The target is a CARD domain-containing protein from the nematode family Rhabditidae, and the binder is a nanobody, a single antibody domain of 118 residues. Both are numbered sequentially along the chains shown here, not by an antibody numbering scheme.

Target sequence: MAVSCSQAVADIRATQAQHLDSLRPTLHGLNIKDIVPILVARNVLKSYEMGAVYSKDSIEAQVDVLIALLKTKSHWIGPLTDALIRNGQAPVAKKLLELQANA

Starting nanobody: QVQLVQSGGGLVQAGGSLRLSCAASVRLSDIAAMGWYRQAPGKQRELVADINFVGIPEYADSGKGRFTISRDNAKNTVYLQMNRLKPEDTAVYYCHALALSAKLGTAWGQGTQVTVSS

CARD domains are small helical bundles that commonly mediate protein-protein contacts. The site considered here is built mostly from helices. One part, lined by the target's Ala10, Arg13, Ala14, Ala17 and Asp21, mixes small nonpolar residues with charge. Another, around Ala68, Leu69 and Thr72, is greasier, and Tyr48 and Glu49 form a polar edge near Lys46. The structures and the outcomes below were all computed; nothing here was measured in a binding experiment.

In the starting complex, the binder's second loop, CDR2, did much of the work. Asp50 paired with the target's Arg13, Asn52 hydrogen-bonded to Glu49 and Thr72, and Phe53, Val54 and Ile56 covered nearby surface. Leu100 in CDR3 sat against Ala68, while its backbone hydrogen-bonded to Lys71. From the framework, Gln44 touched Cys5, and Arg45 held Ser6 through backbone hydrogen bonds. Each variant below is compared with the incumbent, the best design up to that point.

The first mutation was p.Asp50His, at the start of CDR2. In the incumbent, Asp50 formed a salt bridge with the target's Arg13. For the p.Asp50His variant, the predicted binding affinity declined sharply, so the incumbent stayed. The model could not place the variant reliably, leaving no new contacts to read. A likely reason is charge: histidine is neutral or positive, so it cannot replace aspartate as the negative partner of an arginine.

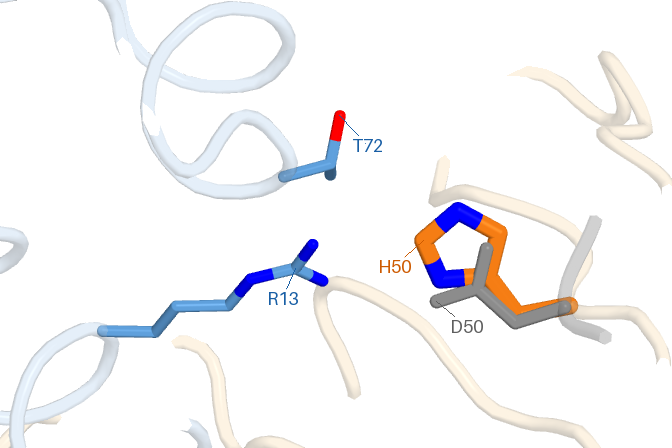
Close-up of p.Asp50His, with the old side chain in gray, the new one in orange and the target's Arg13 and Thr72 in blue. Throughout, dashed lines are the polar contacts of just the one model drawn; the text goes by what most predictions agree on, which may be fewer bonds.

Next came p.Phe53Pro/p.Val54Leu, two neighbors in CDR2. Phe53 lay against the target's Ala68 and Leu69; Val54 touched Tyr48, Glu49 and Leu69. Tried p.Phe53Pro/p.Val54Leu; predicted binding to the target dropped by a large margin, and neither mutation was kept. No dependable arrangement emerged for the complex. Proline lacks the broad aromatic ring of phenylalanine, which may have cost coverage of the greasy patch, but the pair cannot show how much each mutation contributed.

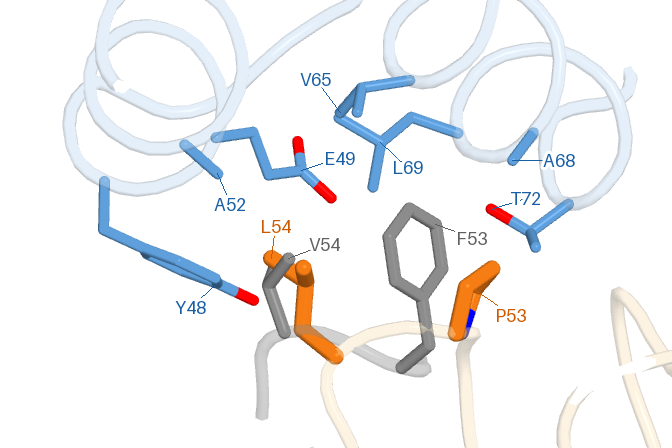
Close-up of p.Val54Leu and p.Phe53Pro, with the target's Tyr48, Glu49, Ala52, Val65, Ala68, Leu69 and Thr72 drawn.

The following variant carried p.Ala33Met in CDR1. Ala33 rested its small side chain on the target's Thr72. Our calculations indicated that p.Ala33Met favored complex formation with the target, a plain improvement, and Met33 was carried forward in the new incumbent. Met33 still sat on Thr72, so the list of contacts alone does not explain the gain. Methionine is larger and nonpolar, and it may simply have covered more surface there.

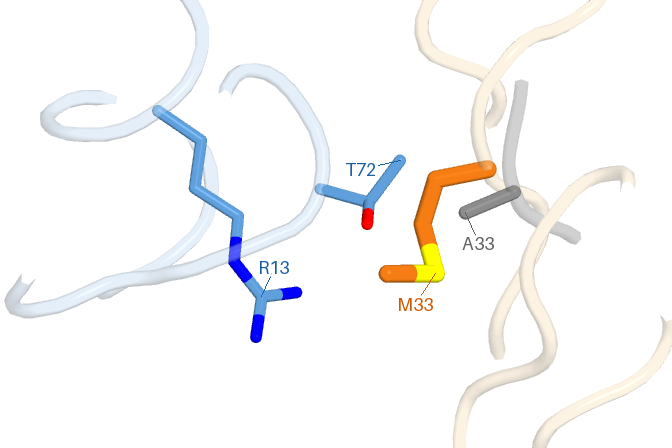
Close-up of p.Ala33Met, with the target's Arg13 and Thr72 drawn.

With Met33 in place, p.Asp50Glu/p.Phe53Val was examined. Asp50 still bridged to the target's Arg13, and Phe53 still covered Ala68 and Leu69. Logged p.Asp50Glu/p.Phe53Val. Predicted affinity for the target worsened greatly, and the incumbent was retained. The modelled complex was too uncertain to give usable contacts. Glutamate keeps the negative charge but is longer, while valine is smaller than phenylalanine and has no ring. Either change could have hurt, and this variant does not separate them.

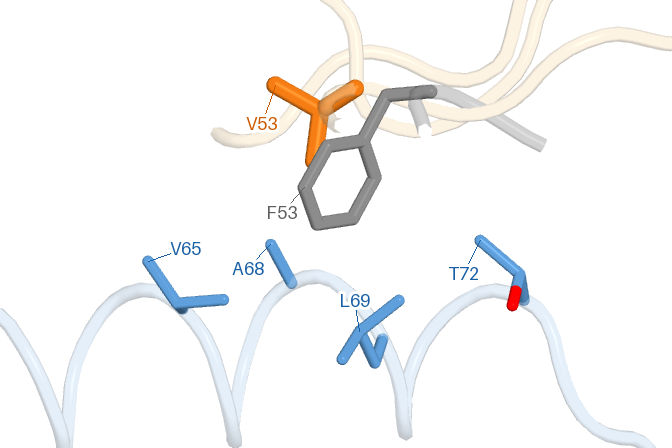
Close-up of p.Phe53Val, with the target's Val65, Ala68, Leu69 and Thr72 drawn.

Attention then moved to p.Asn52Ser, again in CDR2. Asn52 hydrogen-bonded to the target's Glu49 and Thr72 and also rested against Thr72. For the p.Asn52Ser variant, the predicted binding affinity declined steeply, and Asn52 stayed. The computed placement was not trustworthy enough to show what Ser52 touched. Serine is polar too, but shorter, so it may not have been able to serve both target residues as asparagine did.

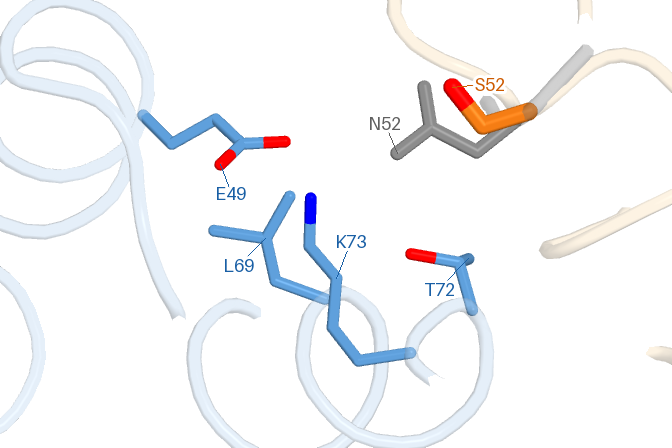
Close-up of p.Asn52Ser, with the target's Glu49, Leu69, Thr72 and Lys73 drawn.

The next variant joined two loops: p.Ile56Asn in CDR2 and p.Leu100Phe in CDR3. Ile56 lay against the target's Tyr48 and Glu49. Leu100 covered Ala68, and its backbone hydrogen-bonded to Lys71. Tried p.Ile56Asn/p.Leu100Phe; binding to the target was predicted to fall far below the incumbent's, and both mutations were dropped. The model gave no clear view of the new side chains. One became polar and the other bulkier, and the result cannot be assigned to either.

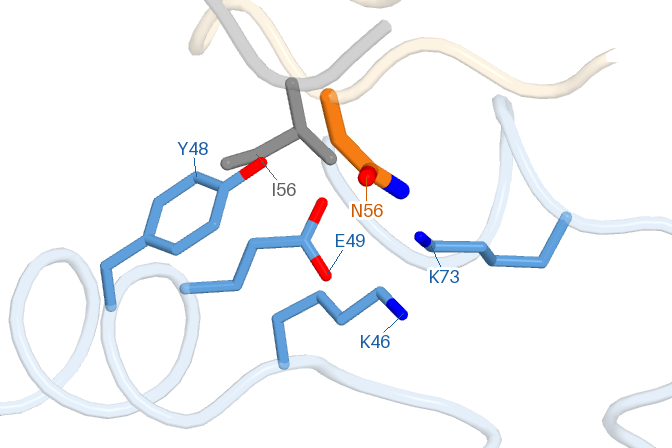
Close-up of p.Ile56Asn, with the target's Lys46, Tyr48, Glu49 and Lys73 drawn.

In p.Phe53Tyr/p.Thr106Asp, the first mutation added a hydroxyl to the ring that covered the target's Ala68 and Leu69. The second put a negative charge in CDR3, where Thr106 had only marginal contact with Ala14. Our calculations indicated that p.Phe53Tyr/p.Thr106Asp strongly disfavored complex formation with the target, so the incumbent remained. Here the binder settled elsewhere on the target: Tyr53 lay against Lys94 and Leu97 and hydrogen-bonded to Glu98, while Asp106 formed a salt bridge with Arg86. Those contacts belong to a different arrangement, so they say little about how either residue would behave at the original site.

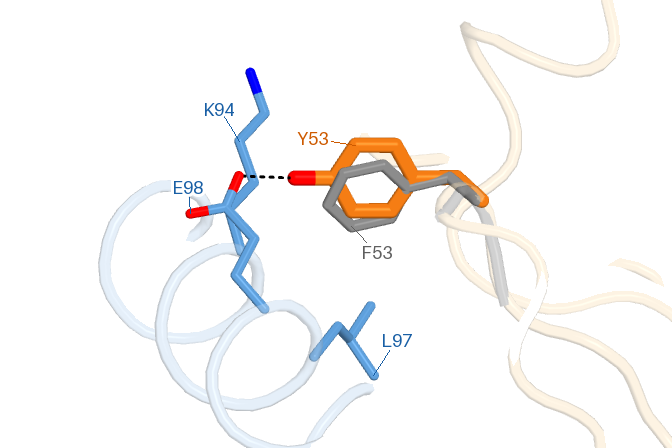
Close-up of p.Phe53Tyr, with the old binder laid onto the new pose and the target's Lys94, Leu97 and Glu98 drawn.

Then came p.Val54Ala/p.Leu98Asn, in CDR2 and CDR3. Val54 touched the target's Tyr48, Glu49 and Leu69, while Leu98 lay against Ala17 and the chain of Lys71. Logged p.Val54Ala/p.Leu98Asn. Predicted affinity for the target worsened by a wide margin, and neither mutation was adopted. No reliable contacts could be assigned. Alanine is smaller than valine and asparagine is more polar than leucine, so the variant gave up nonpolar surface in two places, a plausible joint cause.

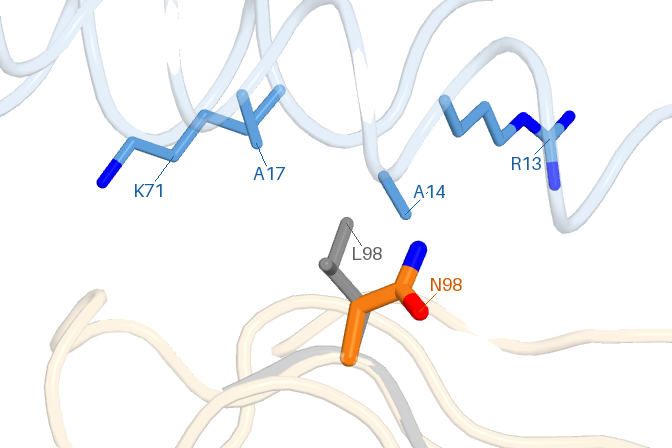
Close-up of p.Leu98Asn, with the variant laid onto the earlier design's pose and the target's Arg13, Ala14, Ala17 and Lys71 drawn.

Position 52 returned with p.Asn52Gly. The incumbent's Asn52 still hydrogen-bonded to the target's Glu49 and Thr72. For the p.Asn52Gly variant, predicted binding affinity was far lower, and asparagine was kept. The complex again lacked a well-defined arrangement. Glycine has no side chain to make those hydrogen bonds, which probably explains much of the loss and agrees with the serine result.

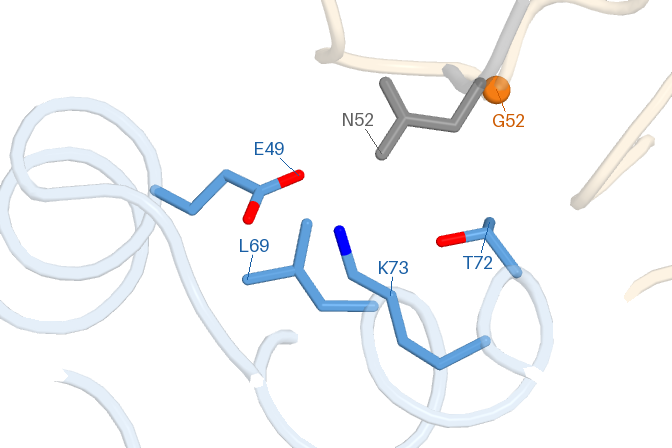
Close-up of p.Asn52Gly, with the target's Glu49, Leu69, Thr72 and Lys73 drawn.

The next variant tested p.Val54Leu by itself. Val54 touched the target's Tyr48, Glu49 and Leu69. Tried p.Val54Leu; binding to the target dropped, per model, by a plain but not drastic amount, and the incumbent held. Leu54 now lay against Ala52 instead. The binder's Ala102 gained contact with Asp21, but Asn52 lost its hydrogen bonds to Glu49 and Thr72. The larger leucine may have fitted less well and disturbed its neighbor, since Asn52 itself had not been changed.

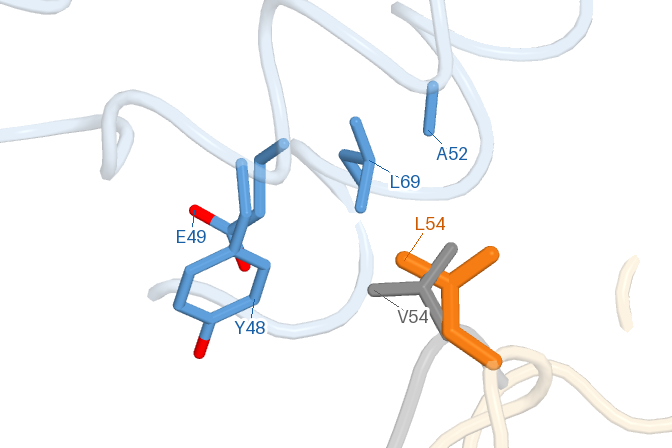
Close-up of p.Val54Leu, with the target's Tyr48, Glu49, Ala52 and Leu69 drawn.

At the far side of CDR2, p.Ile56Glu replaced a nonpolar side chain with an acidic one. Ile56 lay against the target's Tyr48 and Glu49. Our calculations indicated that p.Ile56Glu disfavored complex formation with the target, and by a large margin; Ile56 stayed. Yet the variant showed added contacts: Glu56 reached Lys46 and hydrogen-bonded to Tyr48, and the binder's Glu58 formed a salt bridge with Arg13. Those gains do not explain the result. One possible cost is that Glu56 also sat against Glu49, which carries the same charge.

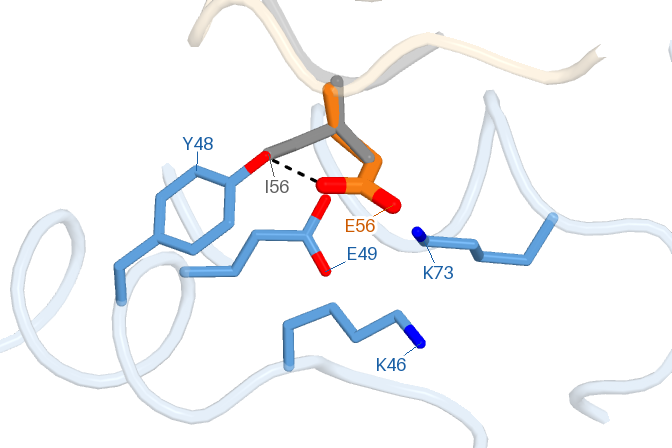
Close-up of p.Ile56Glu, with the target's Lys46, Tyr48, Glu49 and Lys73 drawn.

The pair p.Ala32Gly/p.Asn52Arg followed. Ala32, in CDR1, lay at the fringe of the target's Ala68 and Thr72, whereas Asn52 hydrogen-bonded to Glu49 and Thr72. Logged p.Ala32Gly/p.Asn52Arg. Affinity for the target was predicted to be much worse, and the incumbent was unchanged. No settled contacts were available for either new residue. Arginine is much larger than asparagine and may not have fitted in its place, though the glycine mutation leaves that unproven.

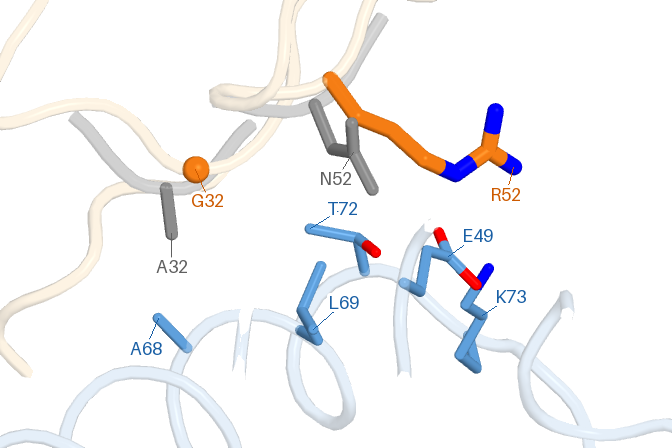
Close-up of p.Asn52Arg and p.Ala32Gly, with the target's Glu49, Ala68, Leu69, Thr72 and Lys73 drawn.

Two positions without steady target contact were changed together in p.Pro57Arg/p.Ser101Asp, one in CDR2 and one in CDR3. For this variant, the predicted binding affinity improved plainly, and both mutations joined Met33 in the new incumbent. Arg57 still made no steady contact. Asp101 came near the target's Asp21, a like charge that would not be expected to help by itself. The neighboring Ala102, however, gained contact with Ala17 and Gln18. That may account for part of the benefit, but the contacts do not show which mutation mattered.

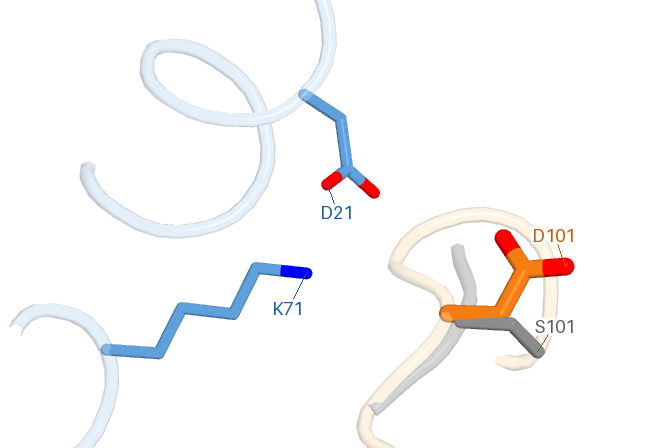
Close-up of p.Ser101Asp, with the target's Asp21 and Lys71 drawn.

The variant p.Val54Trp/p.Leu100Met changed two nonpolar contacts. Val54 touched the target's Tyr48, Glu49 and Leu69; Leu100 covered Ala68 and hydrogen-bonded to Lys71 through its backbone. Tried p.Val54Trp/p.Leu100Met; predicted binding to the target dropped heavily, and neither mutation advanced. The new interface could not be modelled dependably. Tryptophan is far bulkier than valine and may have crowded the site, but the methionine mutation could also have contributed.

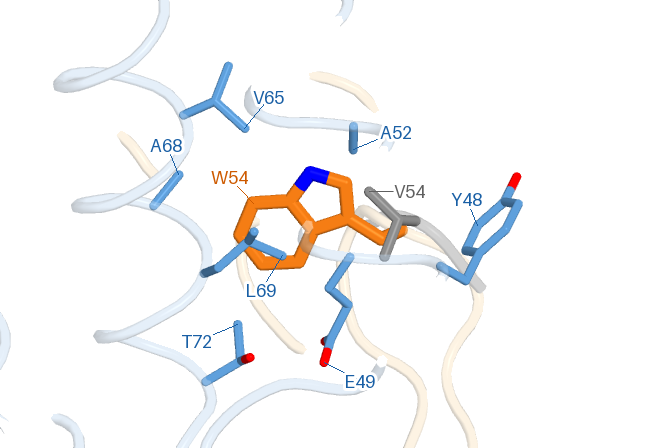
Close-up of p.Val54Trp, with the variant laid onto the earlier design's pose and the target's Tyr48, Glu49, Ala52, Val65, Ala68, Leu69 and Thr72 drawn.

Next, p.Gly55Ser/p.Ile56Thr altered adjacent CDR2 residues. Gly55 had no steady target contact, while Ile56 now lay against the target's Lys46 and Glu49. Our calculations indicated that p.Gly55Ser/p.Ile56Thr favored complex formation with the target, a plain gain, and both mutations were carried forward. Thr56 hydrogen-bonded to Tyr48 and Glu49 while still resting against them. Ser55 made no steady contact, and Val54 lost its contacts with Tyr48 and Leu69. The small, uncharged, polar threonine may have suited this edge well enough to offset that loss, although the serine's share is unknown.

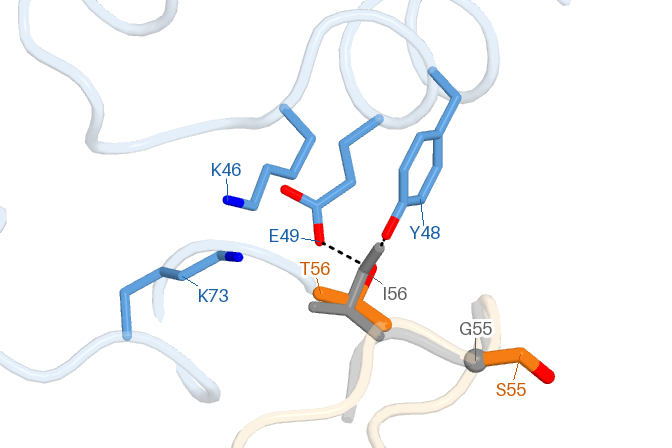
Close-up of p.Ile56Thr and p.Gly55Ser, with the target's Lys46, Tyr48, Glu49 and Lys73 drawn.

The variant p.Asp50Trp/p.Asp101His removed two acidic residues. Asp50 formed the salt bridge with the target's Arg13; Asp101 sat near the like-charged Asp21. Logged p.Asp50Trp/p.Asp101His. Predicted affinity for the target worsened severely, and the incumbent was kept. No dependable contacts could be read for Trp50 or His101. Losing the charge partner of Arg13 is a plausible cause, but the paired mutation prevents a firm assignment.

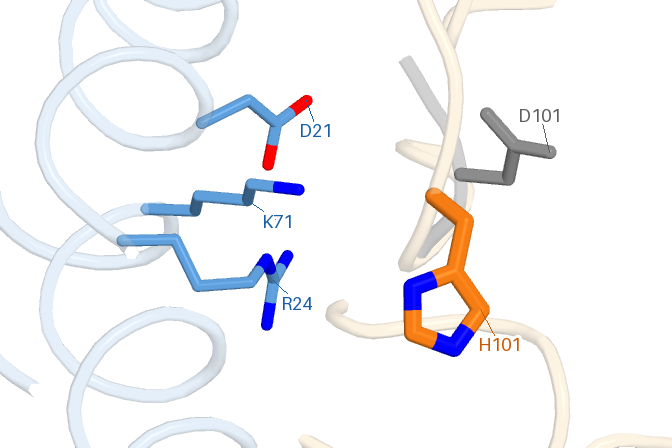
Close-up of p.Asp101His, with the target's Asp21, Arg24 and Lys71 drawn.

The overall best design was therefore the incumbent carrying p.Ala33Met, p.Gly55Ser, p.Ile56Thr, p.Pro57Arg and p.Ser101Asp. Its predicted affinity was far better than that of the starting nanobody.

Final nanobody: QVQLVQSGGGLVQAGGSLRLSCAASVRLSDIAMMGWYRQAPGKQRELVADINFVSTREYADSGKGRFTISRDNAKNTVYLQMNRLKPEDTAVYYCHALALDAKLGTAWGQGTQVTVSS

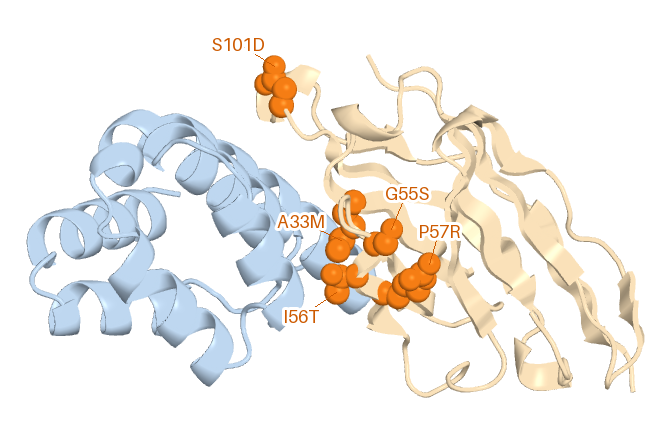
The whole final complex, with the target in pale blue, the binder in pale orange and the side chains that differ from the start shown as orange spheres.

For this target, the predictions favored a binder whose CDR2 anchors the interface. Position 50 should keep aspartate facing the target's Arg13: histidine alone was strongly disfavored, and glutamate and tryptophan failed to help in paired variants. Position 52 should keep asparagine, which hydrogen-bonded to Glu49 and Thr72; serine and glycine each brought large predicted losses. Phenylalanine at 53 suited the greasy patch of Ala68 and Leu69, though every alternative there was tested with a second mutation. At 54, valine was favored over leucine, and larger or smaller replacements did poorly in combination.

At position 56, beside Tyr48 and Glu49, the predictions favored a small, uncharged side chain that can hydrogen-bond, such as threonine, with the caution that it arrived together with Ser55. Glutamate was best avoided there. In CDR1, methionine at 33 was favored over alanine against Thr72.

In CDR3, leucines at 98 and 100 supplied nonpolar contact, and the paired variants gave no reason to replace them. Arg57 and Asp101 are worth keeping as a pair, without claiming which one helps. The framework contacts of Gln44 and Arg45 with the loop and helix start around Ser4, Cys5 and Ser6 persisted in the final model; they were never mutated, so their importance remains untested. Above all, the predictions advised against trading the Asp50 and Asn52 contacts for new ones elsewhere: extra contacts did not guarantee a better predicted binder.